Mutations in an antibody Fv against PhoB

The target is PhoB, an OmpR-family response regulator from the Patescibacteria group, possibly a single domain: MTDTRFILVAEDDPVLKNLLGHTFAGKYQTLYASNGQEALDLFEANKPAAVLLDLMMPGVDGFAVIEGIRKRTDEYKGVPIIVVSNLGQQKDIDRAKTLGANEYLVKAEVSVEEIVAKIESVLQGTTPAV

The starting Fv is: VH: EVKLEESGGGLVQPGGSMKLSCAASGFIFKYSEMDWVRQSPEKGLEWVAEIETKGLGYAIHYAESVKGRFTVSRDDSKSSVYLQMNSLRAEDTGIYYCSGLQGIYWGQGTLVTVSA VL: QVVLTQSPGIMSASPGEKVTITCSASSSIYAVYWFQQKPGTSPKLWIYSTSNLASGVPARFRGSGSGTSYSLTISRMEAEDAATYYCQQRGYDYSTFGGGTKLEIK

The site combines helix residues, including F63, A64, E67, K71, K91 and R95, with the loops M56–D61 and N86–Q89. Binder residues carry VH or VL and are numbered sequentially along each chain; all others belong to the target. Structures and changes in binding come from a predictive model's assessment of each interface, not from measurement. Each design is built on and compared with the reference, the best so far, which is initially the starting Fv.

1. What does VH E33I + VH G55R + VL R90M do? VH E33 grazes R95, while the backbones of VH G55 and VL R90 hydrogen-bond to E67 and Q89. Prediction: The design ranks far lower, with no reliable pose. Arginine may crowd a close backbone approach to E67, but the three effects cannot be separated.

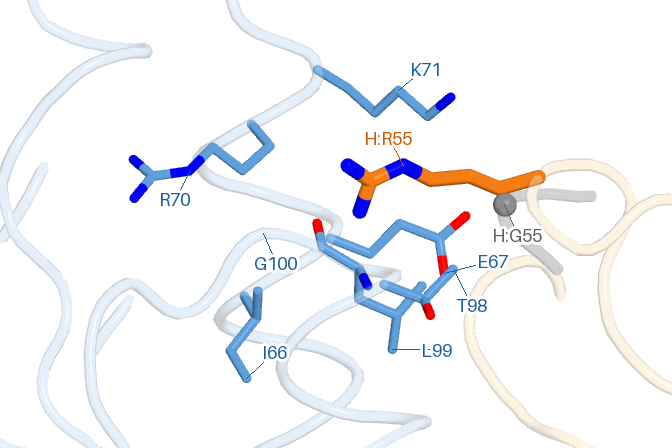
VH G55R is overlaid on the reference pose near E67, R70 and K71, with the old side chain gray, the new orange and target residues blue. Throughout, dashed lines are the polar contacts of just the one model drawn; the text follows the consensus of the predictions, so the two can differ.

2. How does VH E33S + VL S49Y + VL Y92F fare? VH E33 lies at the edge of R95, VL S49 hydrogen-bonds to the N86 backbone, and VL Y92 rests on K91 and hydrogen-bonds to D94. Prediction: A much weaker binder is expected, and its placement is uncertain. Disturbing both VL hydrogen bonds may contribute.

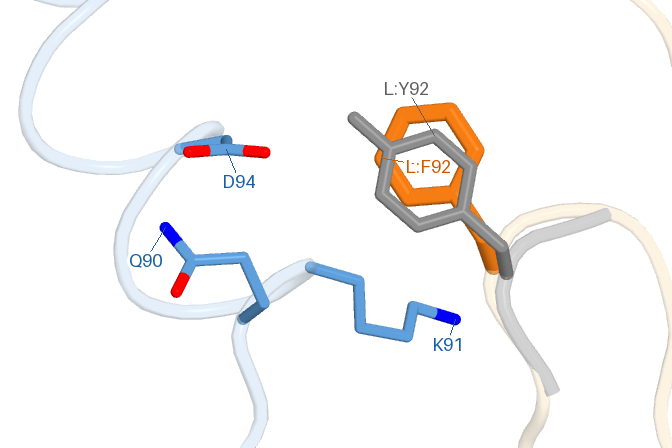
VL Y92F is overlaid on the reference pose beside Q90, K91 and D94.

3. VH Q102 sits against M56 and F63, so what follows from VH Q102L? Prediction: It ranks far lower, and the model cannot settle on a pose. Despite those hydrophobic neighbors, the position probably needs glutamine's shape or polar tip, with D61 nearby.

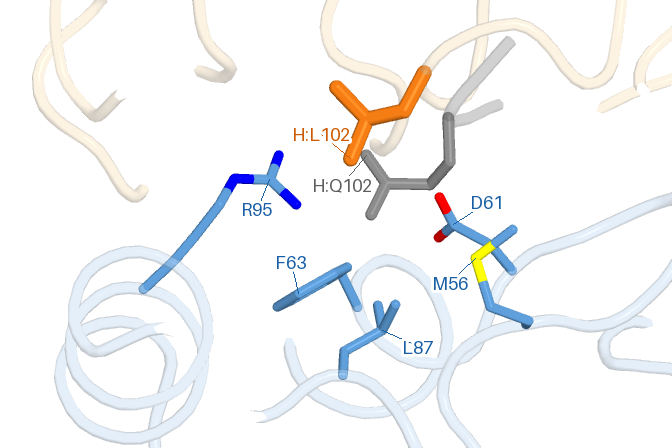
VH Q102L is overlaid on the reference pose among M56, D61 and F63.

4. What about VH L101S + VH Q102L + VL Y30E? The original residues lie against G59 and V60, M56 and F63, and Q89, respectively. Prediction: This is expected to be a far weaker binder, without a dependable pose. VH Q102L does as much alone, so little can be learned about its companions.

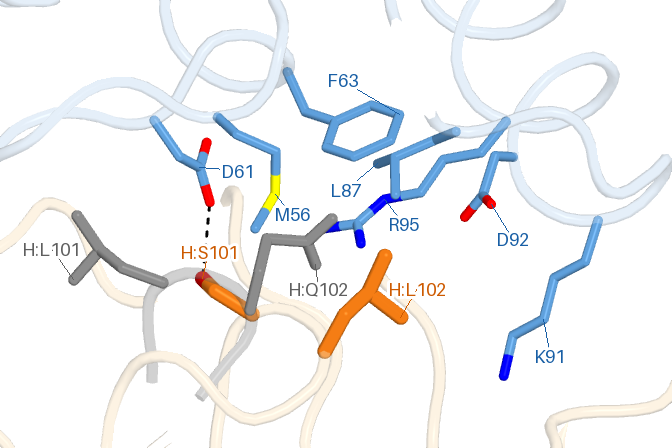
VH Q102L and VH L101S are shown with M56, D61, F63 and L87.

5. What happens with VH L101I, where leucine contacts G59 and V60? Prediction: The design ranks higher and becomes the reference. Isoleucine keeps G59 and trades V60 for D61, while VH Q102 gains a hydrogen bond to the L55 backbone. Branching closer to the main chain may seat CDR-H3 better on this target loop.

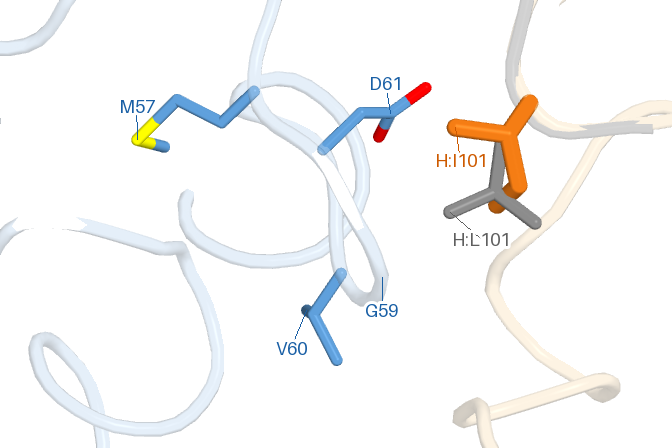
VH L101I is shown beside G59, V60 and D61.

6. VL N52 touches and hydrogen-bonds to N86; how does VL N52R compare? Prediction: Expected binding is much weaker, and no convincing pose emerges. A long, positive side chain probably cannot reproduce the short-range pairing of two amides.

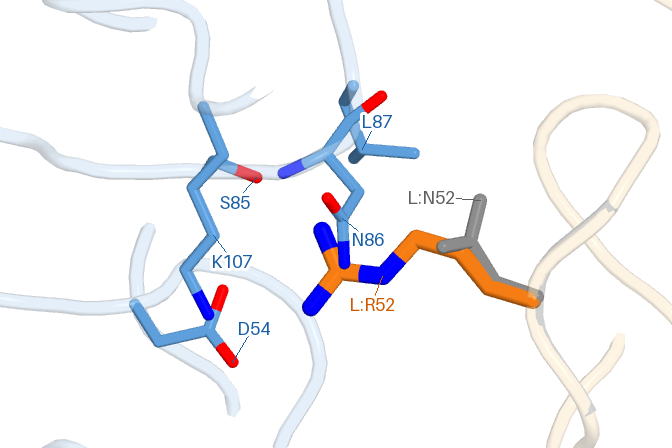
VL N52R is overlaid on the reference pose near N86, L87 and K107.

7. What does VL Y92F do alone? The tyrosine lies against K91 and D94, hydrogen-bonding to the latter. Prediction: It ranks far lower. Phenylalanine only brushes K91. Elsewhere, VH I28 loses V60, VH Y105 stops packing against G59, and the VH Q102 bond to L55 disappears. A wholly nonpolar ring may suit this charged patch poorly.

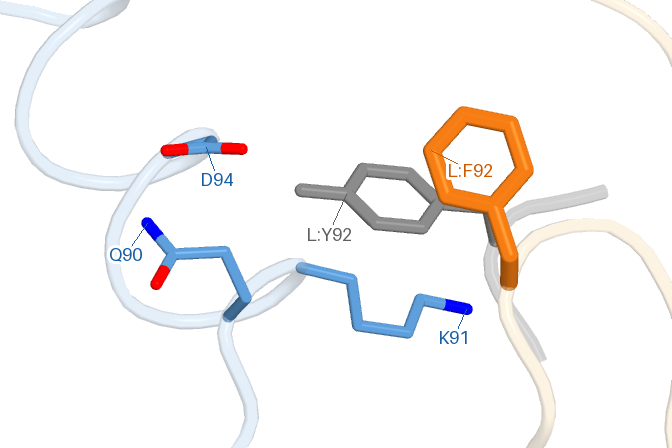
VL Y92F is shown with Q90, K91 and D94.

8. VH Y31 spans A64, E67, G68 and K71; what is the effect of VH Y31T? Prediction: A far weaker binder is expected. Threonine reaches A64 and E67 but neither G68 nor K71. The broad ring probably matters because it covers the flat helix surface left by alanine and glycine.

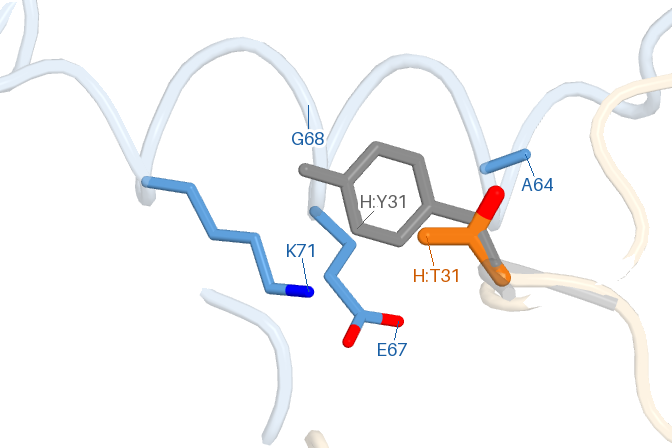
VH Y31T is shown facing A64, E67, G68 and K71.

9. Where does VH E52D + VH Y105W + VL S49N rank? VH E52 forms a salt bridge with R95, while VH Y105 and VL S49 hydrogen-bond to the backbones of G59 and N86. Prediction: It ranks far lower, with no trustworthy pose. Each mutation keeps similar chemistry but changes reach, which these polar contacts may not tolerate.

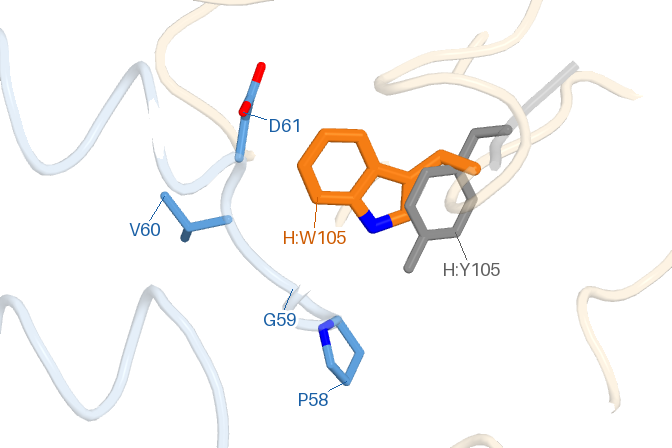
VH Y105W is shown beside P58, G59, V60 and D61.

10. What comes of VL S49G, at the serine bonded to the N86 backbone? Prediction: The design is expected to be a weaker binder. Glycine makes no lasting target contact, suggesting that the serine hydroxyl is useful.

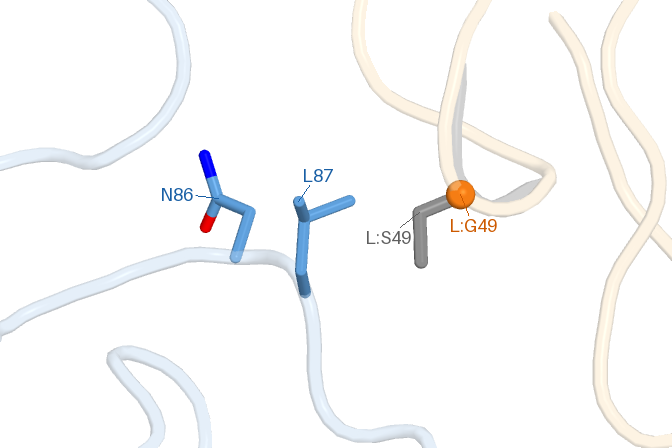
VL S49G is shown next to N86 and L87.

11. VH F27 only skims G59, so what does VH F27S change? Prediction: The ranking drops sharply. Serine hydrogen-bonds to Q37, VH E50 forms a salt bridge with K91, and VL S55 meets P58. However, VH I28 leaves V60, and VH Q102 loses its bonds to L55 and D61. The phenylalanine may support CDR-H1 from within, so that removing it shifts the pose.

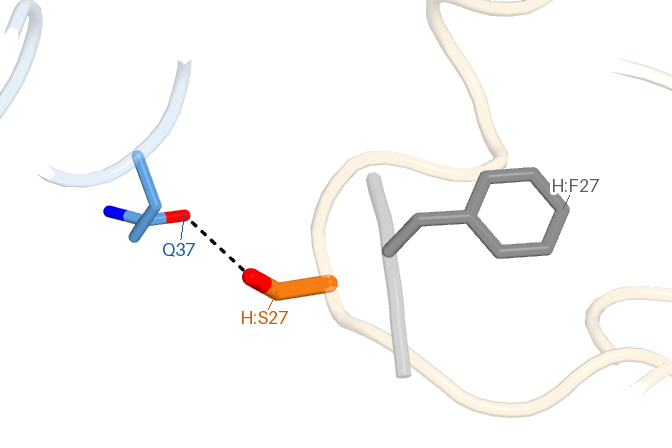
VH F27S is shown near Q37, with the old binder overlaid on the new pose.

12. How does VL Y33E + VL Y48F + VL G91L perform? VL Y33 lightly touches L87 and D92, framework VL Y48 covers M56 and L87, and the VL G91 backbone hydrogen-bonds to K91. Prediction: Much weaker binding is expected, and the pose is unresolved. Repulsion from D92 or crowding at the former glycine could be responsible.

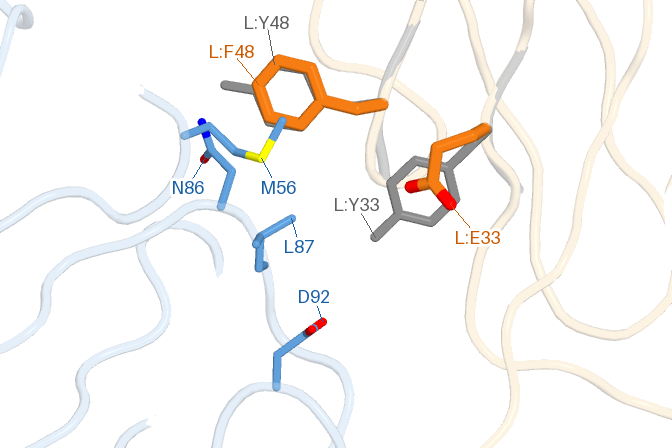
VL Y48F and VL Y33E are overlaid on the reference pose near M56, L87 and D92.

13. And VH F27Y + VH L56F + VL S49R? VH F27 grazes G59, VH L56 nestles against R95, T98 and L99, and VL S49 bonds to the N86 backbone. Prediction: This design ranks far lower and cannot be placed reliably. All three side chains grow, so crowding is plausible, though its source is unclear.

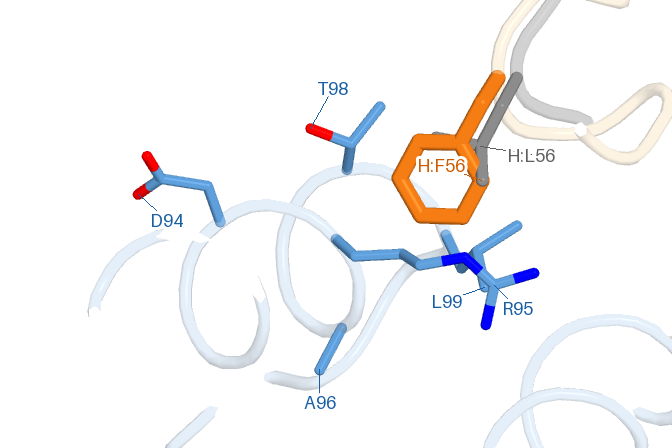
VH L56F is overlaid on the reference pose against R95, T98 and L99.

14. What results from VH K54E + VL Y30E + VL Y92Q? VH K54 just reaches E67, VL Y30 lies on G88 and Q89 and bonds to the G88 backbone, and VL Y92 contacts K91 and bonds to D94. Prediction: It is expected to be a stronger binder and becomes the reference, retaining VH L101I. VH E54 forms a salt bridge with K71. VL E30 keeps Q89 and hydrogen-bonds to the Q90 backbone, and VL A31 also meets Q89. VL Q92 only brushes K91, and the VH Q102 bond to L55 is lost, so neither that bond nor the one to D94 appears essential. Better charge pairing may help, but no single mutation can be credited.

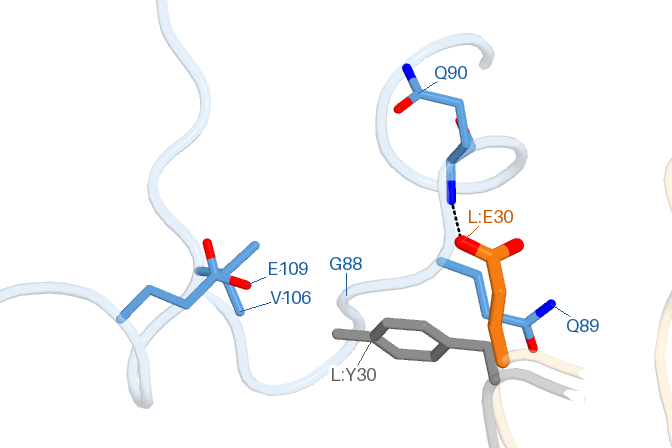
VL Y30E is shown with G88, Q89 and Q90.

15. What does VH Y105G + VL Y48P + VL S49F do? VH Y105 and VL S49 bond to the G59 and N86 backbones, and VL Y48 rests on M56 and L87. Prediction: The design ranks lower. VH G105 has no stable contact, and VL P48 keeps only M56. VL F49 spreads along N86–Q89, VL Y33 gains a bond to Q89, and VL N52 switches its bond to the N86 backbone. A large residue can thus fit at VL 49 in this setting, but the gains apparently do not offset the losses.

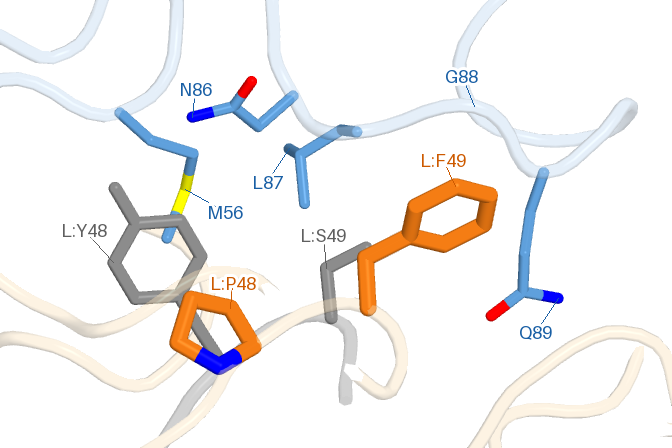
VL S49F and VL Y48P are shown with M56 and N86–Q89.

The best overall is design 14, carrying VH K54E + VH L101I + VL Y30E + VL Y92Q. It ranks far higher than the start, with a confidently predicted interface: VH: EVKLEESGGGLVQPGGSMKLSCAASGFIFKYSEMDWVRQSPEKGLEWVAEIETEGLGYAIHYAESVKGRFTVSRDDSKSSVYLQMNSLRAEDTGIYYCSGIQGIYWGQGTLVTVSA VL: QVVLTQSPGIMSASPGEKVTITCSASSSIEAVYWFQQKPGTSPKLWIYSTSNLASGVPARFRGSGSGTSYSLTISRMEAEDAATYYCQQRGQDYSTFGGGTKLEIK

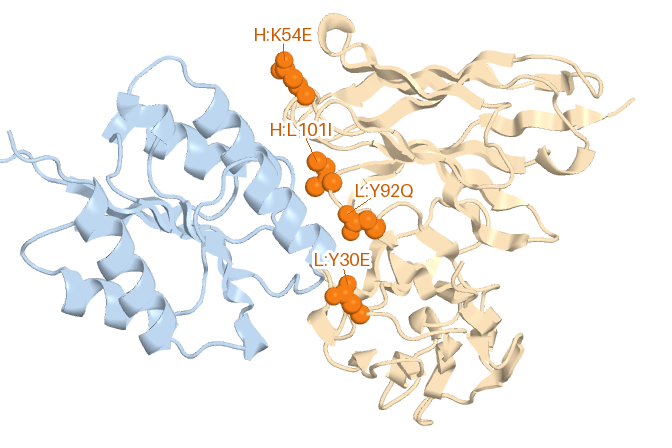
The whole final complex shows the target in pale blue, the binder in pale orange and the changed side chains as orange spheres.

What does this target want from a binder? On the helices, the predictions favor a broad aromatic at VH 31, with glutamate at VH 52 and leucine at VH 56 retained around R95. On the M56–D61 loop, they favor isoleucine at VH 101 and glutamine at VH 102, with tyrosines retained at VH 105 and VL 48. Near N86, small hydrogen-bonding side chains suit VL 49 and VL 52. Glutamates at VH 54 and VL 30 and glutamine at VL 92 are favored as a set.

The predictions argue against shrinking VH F27 or VH Y31, placing leucine at VH 102 or phenylalanine at VL 92, and putting arginine at VL 52. The glycines at VH 55 and VL 91 make backbone hydrogen bonds and seem safest left alone, though they are only tested alongside other mutations.